This lecture looks at a small binder of 71 residues, built mainly from helices, set against a Sigma 54 modulation protein / S30EA ribosomal protein from Oxalobacteraceae; the sequence shown may be one domain of it.

The target's sequence: MHIQLNTDNTVESHAPLVAHVETIVAETLQRFSERISRVEIHLSLINDHKHSGGEHKCVMEARIEGHPPIIASDHAISMHHSIHGAVNKLRRAIESTFGRINVNNKNGDAVNDTDPQFSS

The binder's starting sequence: SSEETRRIAEAFKDLDKIMLILLELVQKNPGSKEIKETIKIIDKRALAARDEEDVKKIAKDALEYIEKVLQ

Predicted structure:
Amino acid sequence: MHIQLNTDNTVESHAPLVAHVETIVAETLQRFSERISRVEIHLSLINDHKHSGGEHKCVMEARIEGHPPIIASDHAISMHHSIHGAVNKLRRAIESTFGRINVNNKNGDAVNDTDPQFSS
Amino acid sequence: SSEETRRIAEAFKDLDKIMLILLELVQKNPGSKEIKETIKIIDKRALAARDEEDVKKIAKDALEYIEKVLQ
Repeated sequence: MHIQLNTDNTVESHAPLVAHVETIVAETLQRFSERISRVEIHLSLINDHKHSGGEHKCVMEARIEGHPPIIASDHAISMHHSIHGAVNKLRRAIESTFGRINVNNKNGDAVNDTDPQFSS
Repeated sequence: SSEETRRIAEAFKDLDKIMLILLELVQKNPGSKEIKETIKIIDKRALAARDEEDVKKIAKDALEYIEKVLQ
């Protein structure tokens, strides 16, 4: 599982912050690491400047083999909380997805009336 | 060095726990502009931290602030 932290021009990142975020994501999603090829993380400051009480937003996208990407996000007045909120939401979405996929491997389409073609 | 990087990461884990306590204080005191501004200042300092000493000083300042609020 590859983890990539991106920041925009509202957030400057240094090696200590990058290492910390990578650790949180790796630990939280470790049981799915064989299914997840990549997690992209975006940190930004949104909606506010310092005098209006700005919020940090964290968006995470997990690229999962054989499944569309799963995206989760959160926002908070601190970067720390937005990261924890987003990764927990992402974990819950992945848990929900994998539980359903494993049950329905070959039983997908129950009815297909749109192709009642005479068949031989 | 890898030992310095490890000490910085450990100090950052301690600061992260302190930040979670500060966020709880904001939730319990939603009308306080001072607590919200203090969290933003501490968070901005954490984003700019470059070594273990920076992170530890931020954590110490944050803990002292928490103690004053809880008096």

In the starting design, two binder helices lie on the target. Helix 1 brings I8 and F12 to the target's P16, with F12 also reaching H20. Further along, D16 packs on H20 and H80 and hydrogen-bonds to H84, while M19 rests on H80 and L23 on H81. Helix 2 sets I39 on I77, L47 on L17 and M79, and D43 among H56, S78, M79 and H80. The target therefore offers greasy patches and a striking number of histidines, which are polar, aromatic and able to carry positive charge. Every structure and every binding outcome here is computed; none is measured.

Each design below changes the incumbent, the best design so far. Try to answer before reading on.

Q: Take D16E with V26L, both on helix 1 of the binder. D16 packs on the target's H20 and H80 and hydrogen-bonds to H84; V26 has no steady contact. Is the pair favourable or unfavourable for predicted binding?

A: Strongly unfavourable, by prediction, so the incumbent stays. The model finds no dependable placement for either new side chain. Both substitutions are mild and keep their chemical character, so the contacts don't explain the size of the drop, nor which change matters.

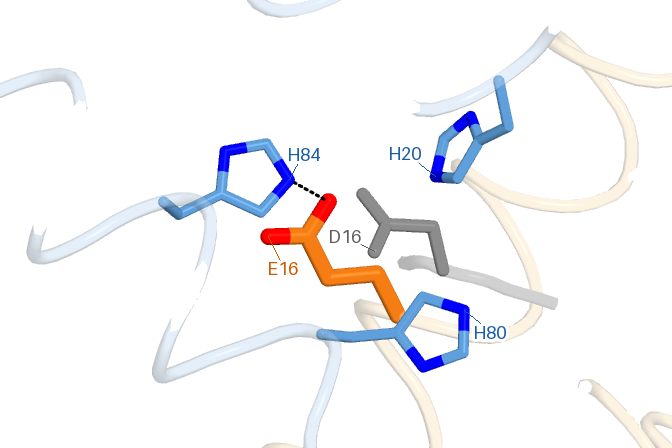
D16E on the binder, with the old side chain in gray, the new one in orange, and the target's H20, H80 and H84 in blue. In every panel, a dashed line is a polar contact in that particular model; the text counts only contacts that most of the models share.

Q: Now M19D and V26L on helix 1, with D43N on helix 2. M19 packs on the target's H80, and V26 touches nothing steadily. D43 hydrogen-bonds to H56, H80 and the backbone of M79, and packs on S78 and M79. Do these substitutions strengthen the predicted hold on the target?

A: Yes, binding is predicted to strengthen, and this design becomes the incumbent. D19 hydrogen-bonds to S78, and L26 grazes I77. N43 packs on H56, S78 and M79 and keeps its bond to the M79 backbone. Polar D19 probably suits the serine better than methionine did, but the three changes arrive together and can't be ranked.

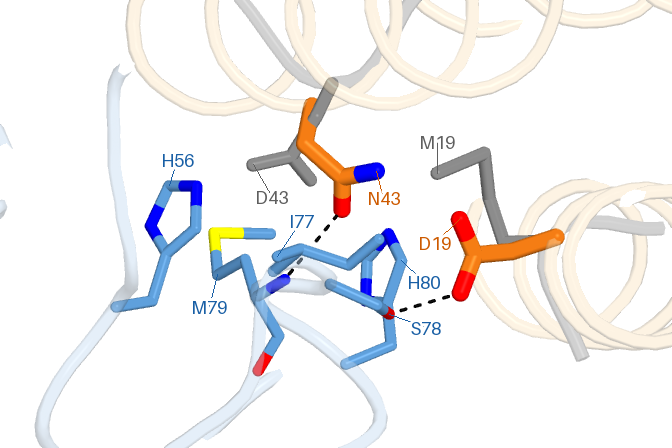
M19D and D43N on the binder, near the target's H56, I77, S78, M79 and H80.

Q: Next come L20S on helix 1 and A46S on helix 2. L20 has no steady contact with the target, and A46 only brushes M79. How is the predicted favourability of binding affected?

A: It goes up by a large margin, and the design is carried forward. S46 now hydrogen-bonds to the target's H80, while S20 still touches nothing steadily. A small hydroxyl beside a histidine is a plausible source of the gain, though L20S is not tested apart from it.

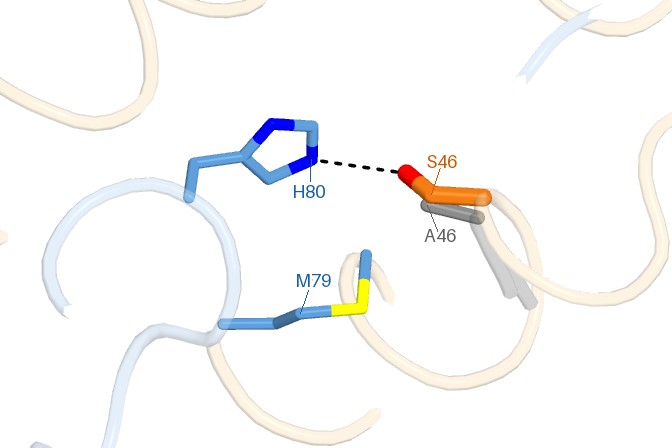
A46S on the binder, beside the target's M79 and H80.

Q: A single substitution, A9V, on helix 1. A9 makes only slight contact with the target's T23. Is predicted binding worse or better?

A: Better, according to the prediction, and V9 joins the incumbent. It packs on A19 and T23. With nothing else changed, the credit belongs to this position: the larger greasy side chain likely covers target surface that alanine leaves bare.

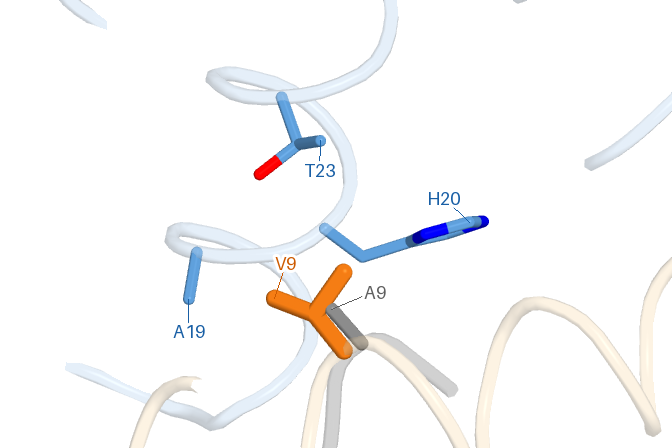
A9V on the binder, facing the target's A19, H20 and T23.

Q: Consider I8L, V9A and I39Y together. I8 packs on the target's P16, V9 on A19 and T23, and I39 on I77 and S78. Is this trio deleterious to predicted binding?

A: Yes, severely, so the incumbent is kept. L8 still packs on P16 and Y39 on I77 and S78, but A9 has no steady contact. Losing the valine's greasy contact probably contributes, though the other two changes can't be cleared.

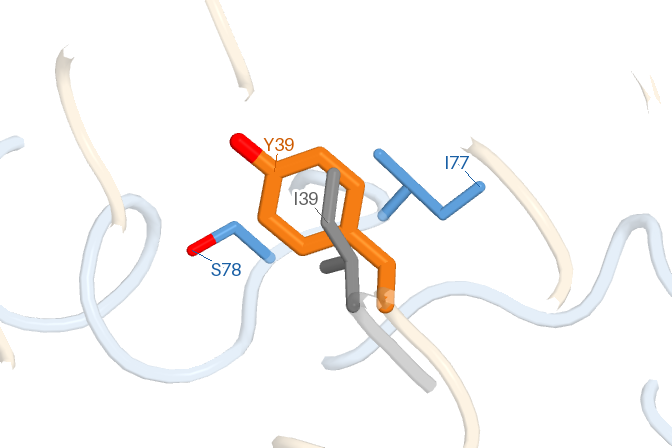
I39Y on the binder, next to the target's I77 and S78.

Q: F12M alone, on helix 1. F12 packs on the target's P16, L17 and H20. Frankly, is losing the aromatic ring bad news for binding?

A: No, it's neutral news: the predicted binding is about the same, and the incumbent keeps F12. M12 still packs on P16 and H20. Methionine is also long and greasy, which may be why it serves nearly as well here.

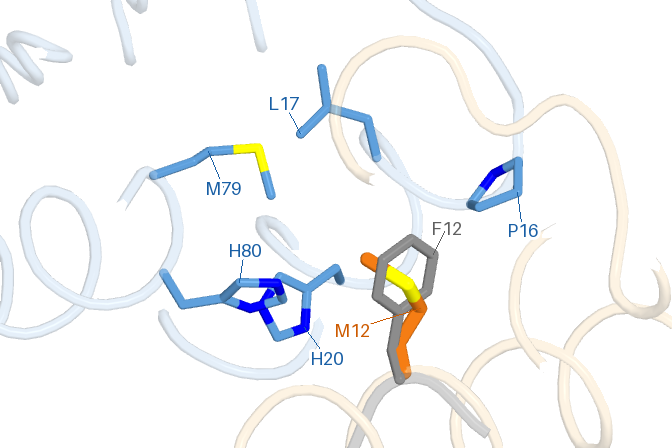
F12M on the binder, among the target's P16, L17, H20, M79 and H80.

Q: D16H, again alone. In the incumbent, D16 hydrogen-bonds to three target histidines, H20, H80 and H84. Is swapping this acid for another histidine favourable or unfavourable?

A: Neither; it looks neutral by prediction, and the incumbent stays. H16 packs on H84 but makes none of those hydrogen bonds. On contacts alone one might expect a loss, and they don't explain why none is predicted.

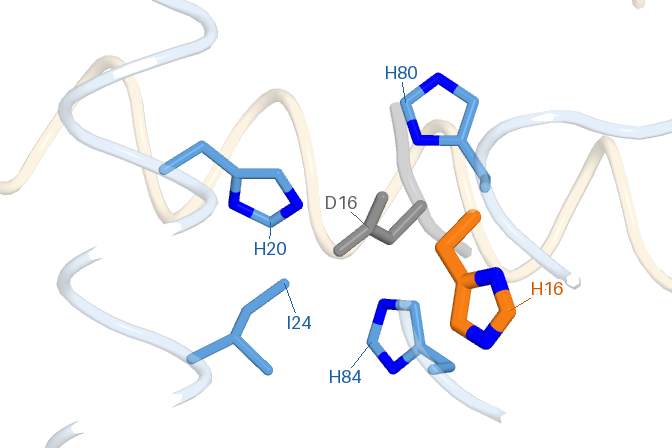
D16H on the binder, near the target's H20, I24, H80 and H84.

Q: F12R on helix 1 comes with S46H and A48E on helix 2. F12 packs on the target's P16, L17 and H20; S46 lightly touches L17 and M79; A48 has no steady contact. Do the three strengthen the predicted hold?

A: No, binding is predicted to get far weaker, and the incumbent remains. No reliable placement emerges for any of the new side chains. A charged arginine is a poor match for the greasy P16 and L17, a likely part of the trouble, but the blame can't be divided.

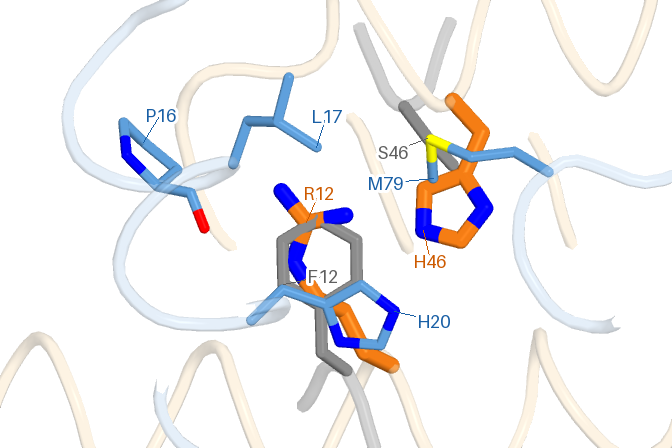
F12R and S46H on the binder, near the target's P16, L17, H20 and M79.

Q: V9A and D19F, both on helix 1. V9 packs on the target's A19 and T23; D19 hydrogen-bonds to S78 and packs on H80. How does the pair affect the predicted favourability of binding?

A: It goes down sharply, and the incumbent holds. Neither new residue settles into a trustworthy pose. The pair gives up a greasy side chain at 9 and a polar one at 19, and either loss could plausibly hurt.

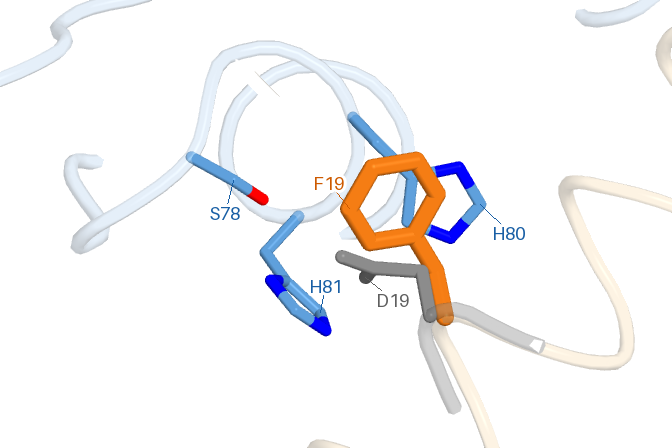
D19F on the binder, with the target's S78, H80 and H81.

Q: L26F on helix 1 and R50K in a loop. L26 grazes the target's I77, and R50 grazes P16. Is predicted binding worse or better?

A: Neither; it is predicted to be about unchanged, so the incumbent stays. F26 has no steady contact, and K50 lightly touches H14 and P16. Both positions seem to sit at the margin, where little is at stake, and R50K also keeps the positive charge.

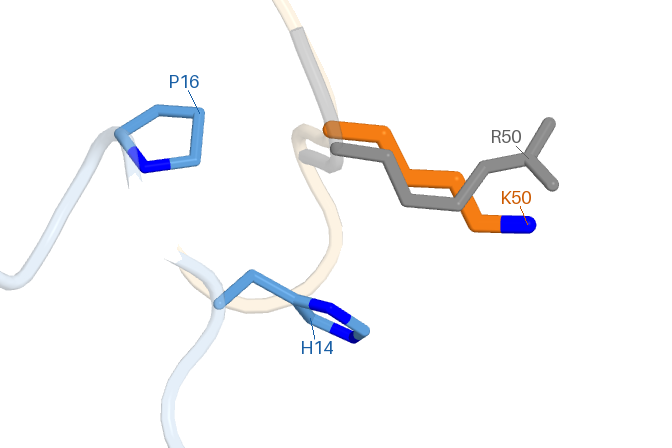
R50K on the binder, beside the target's H14 and P16.

Q: F12L on helix 1 and L47Y on helix 2. F12 packs on the target's P16, L17 and H20, and L47 on L17 and M79. Is this pair deleterious to predicted binding?

A: Yes, markedly so, and the incumbent is kept. The model gives no dependable pose for either residue. Tyrosine adds bulk and a polar hydroxyl where leucine met a greasy patch, so it is a reasonable suspect, but F12L is not exonerated.

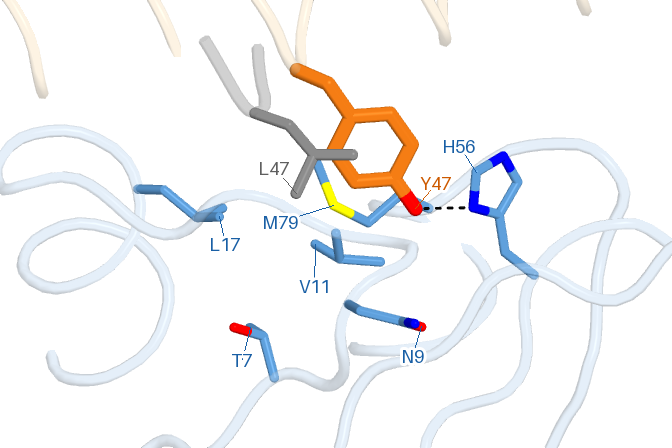
L47Y on the binder, near the target's T7, N9, V11, L17, H56 and M79.

Q: K40W and L47F, both on helix 2. K40 packs on the target's G53 and I77, and L47 on L17 and M79. Two large aromatics go in: frankly, is that bad news?

A: Yes, predicted binding suffers badly, and the incumbent survives. Yet the contacts multiply: W40 packs on L45, G53, G54 and H56, and F47 on T7, V11, L17 and M79. Meanwhile N43 loses its hydrogen bond to the I77 backbone. Perhaps the added bulk disturbs that neighbour; in any case, more contact is not the same as better predicted binding.

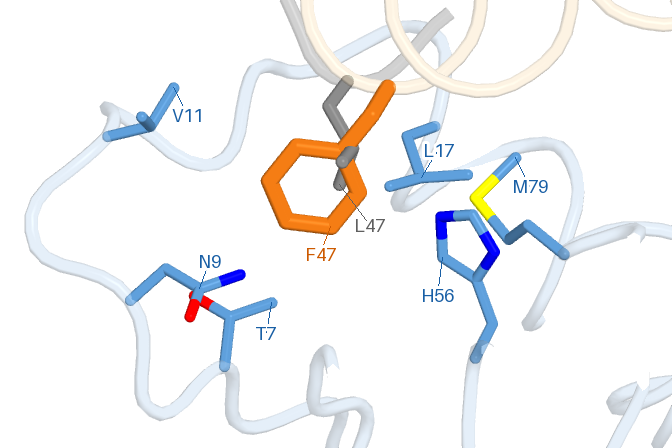
L47F on the binder, among the target's T7, N9, V11, L17, H56 and M79.

Q: F12M and D16E on helix 1, with N43D on helix 2. F12 packs on the target's P16, L17 and H20, and D16 hydrogen-bonds to H20, H80 and H84. N43 packs on H56, S78 and M79 and hydrogen-bonds to the backbones of I77 and M79. Is the trio favourable or unfavourable?

A: Unfavourable, and by a wide margin in the prediction; the incumbent stays. M12 keeps all its contacts, and E16 still bonds to H84 and packs on H80 and H84. D43 bonds to H56 and the M79 backbone but not to that of I77. Since F12M alone looks neutral, suspicion shifts towards the other two, where hydrogen bonds are lost.

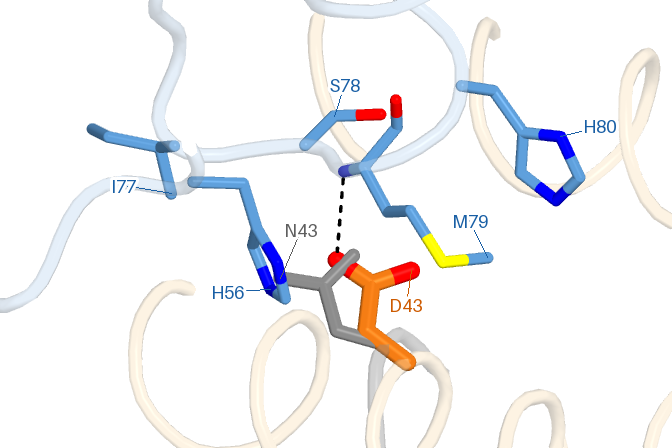
N43D on the binder, with the target's H56, I77, S78, M79 and H80.

Q: D19R alone. D19 hydrogen-bonds to the target's S78 and packs on H80. Does reversing the charge strengthen the predicted hold?

A: No, binding is predicted to weaken greatly, and the incumbent keeps D19. R19 finds no reliable pose. This time position 19 is isolated: a long, positive side chain appears unsuited to a spot beside histidines, which can be positive themselves.

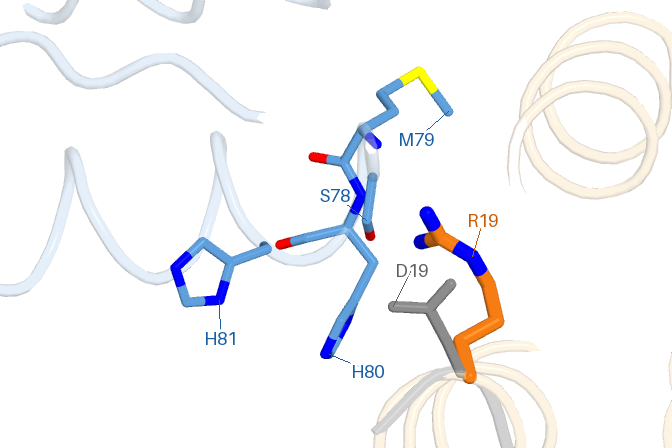
D19R on the binder, laid onto the earlier design's pose near the target's S78, M79, H80 and H81.

Q: K13R with D16E, both on helix 1. K13 forms a salt bridge with the target's E27, and D16 hydrogen-bonds to H20, H80 and H84. How is the predicted favourability of binding affected?

A: It goes up, and both substitutions enter the incumbent. E16 keeps all three hydrogen bonds and also packs on the same histidines, while R13 merely grazes H20. Glutamate's extra length may allow that fuller contact. Still, D16E also appears in two failed combinations, so its benefit may depend on its company.

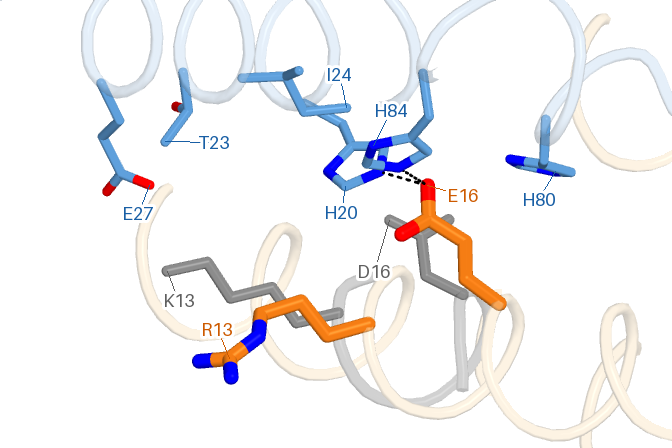
K13R and D16E on the binder, facing the target's H20, T23, I24, E27, H80 and H84.

Q: N43T alone, on helix 2. N43 hydrogen-bonds to the target's H56 and to the backbones of I77 and M79, and packs on H56, S78 and M79. Is predicted binding worse or better?

A: Far worse, by prediction, and N43 stays in the incumbent. T43 packs on H56 and M79 and keeps only the bond to the M79 backbone. Threonine is polar but lacks asparagine's amide, and the lost hydrogen bonds are the likely cost.

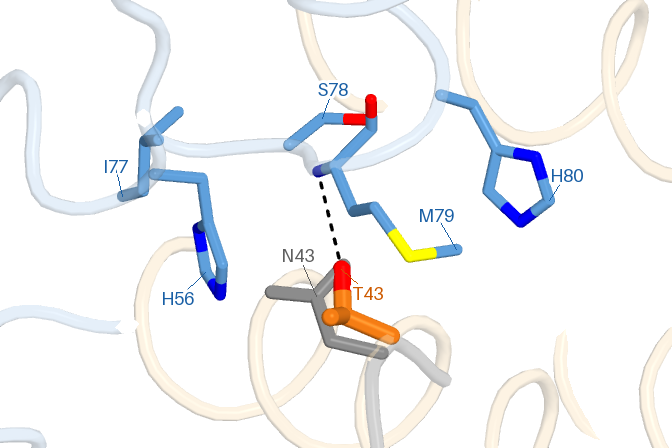
N43T on the binder, beside the target's H56, I77, S78, M79 and H80.

Q: K40S alone, on helix 2. K40 packs on the target's I77. Is removing this long side chain deleterious to predicted binding?

A: No, it is neutral in the prediction, and the incumbent keeps K40. S40 has no steady contact with the target, which suggests that the lysine's contact contributes little.

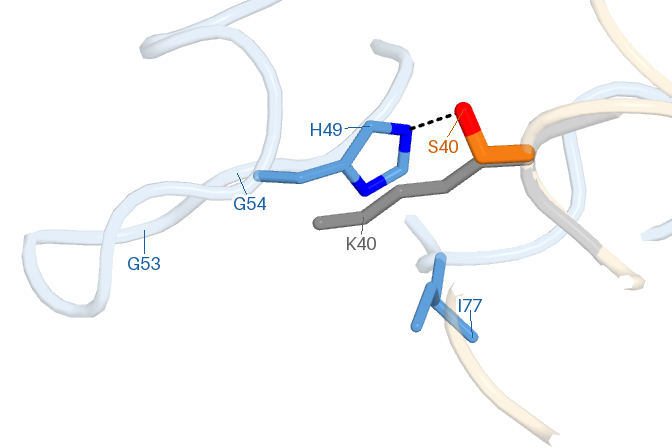
K40S on the binder, near the target's H49, G53, G54 and I77.

The overall best is therefore the incumbent formed by K13R and D16E, which also carries A9V, M19D, L20S, V26L, D43N and A46S. Its binding is predicted to be far better than the starting design's, and its modelled interface is confident.

The final sequence: SSEETRRIVEAFRDLEKIDSILLELLQKNPGSKEIKETIKIINKRSLAARDEEDVKKIAKDALEYIEKVLQ

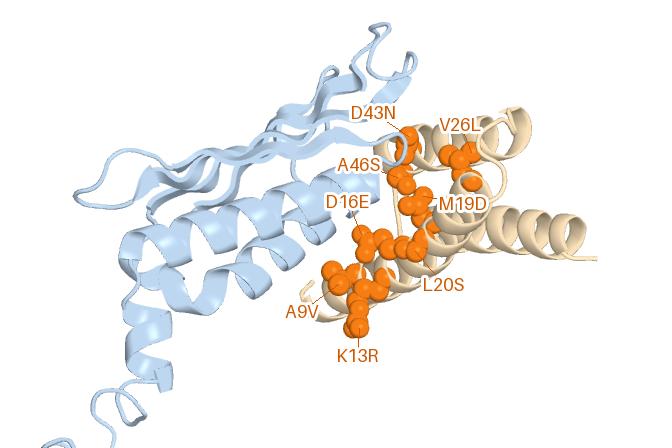
The whole final complex, with the target in pale blue, the binder in pale orange, and the side chains that differ from the start as orange spheres.

What, then, does this target want from a binder? The predictions favor greasy side chains at one end of helix 1: I8 on P16, valine rather than alanine at 9, and phenylalanine or methionine at 12. Arginine and leucine at 12 appear only in failed combinations, so the doubt about them remains.

Among the histidines, the predictions favor polar partners. An acid at 16 can bond to H20, H80 and H84; glutamate succeeds alongside K13R but not in every setting, and histidine is tolerated. Aspartate suits 19, where arginine clearly fails and phenylalanine fails in company. A small serine at 46 can reach H80.

On helix 2, asparagine at 43 is the clearest requirement: threonine alone costs a great deal, and aspartate does poorly in a trio. Leucine at 47 fits L17 and M79, while larger aromatics there appear only in losing pairs. I39 belongs on I77, with tyrosine unproven. Positions 26, 40 and 50 look more forgiving, though tryptophan at 40 shares in a failure.

What to avoid, then, is positive charge at 19, the loss of N43's hydrogen bonds, and the assumption that extra bulk or extra contact must help. Whether any of these designs truly binds remains unknown.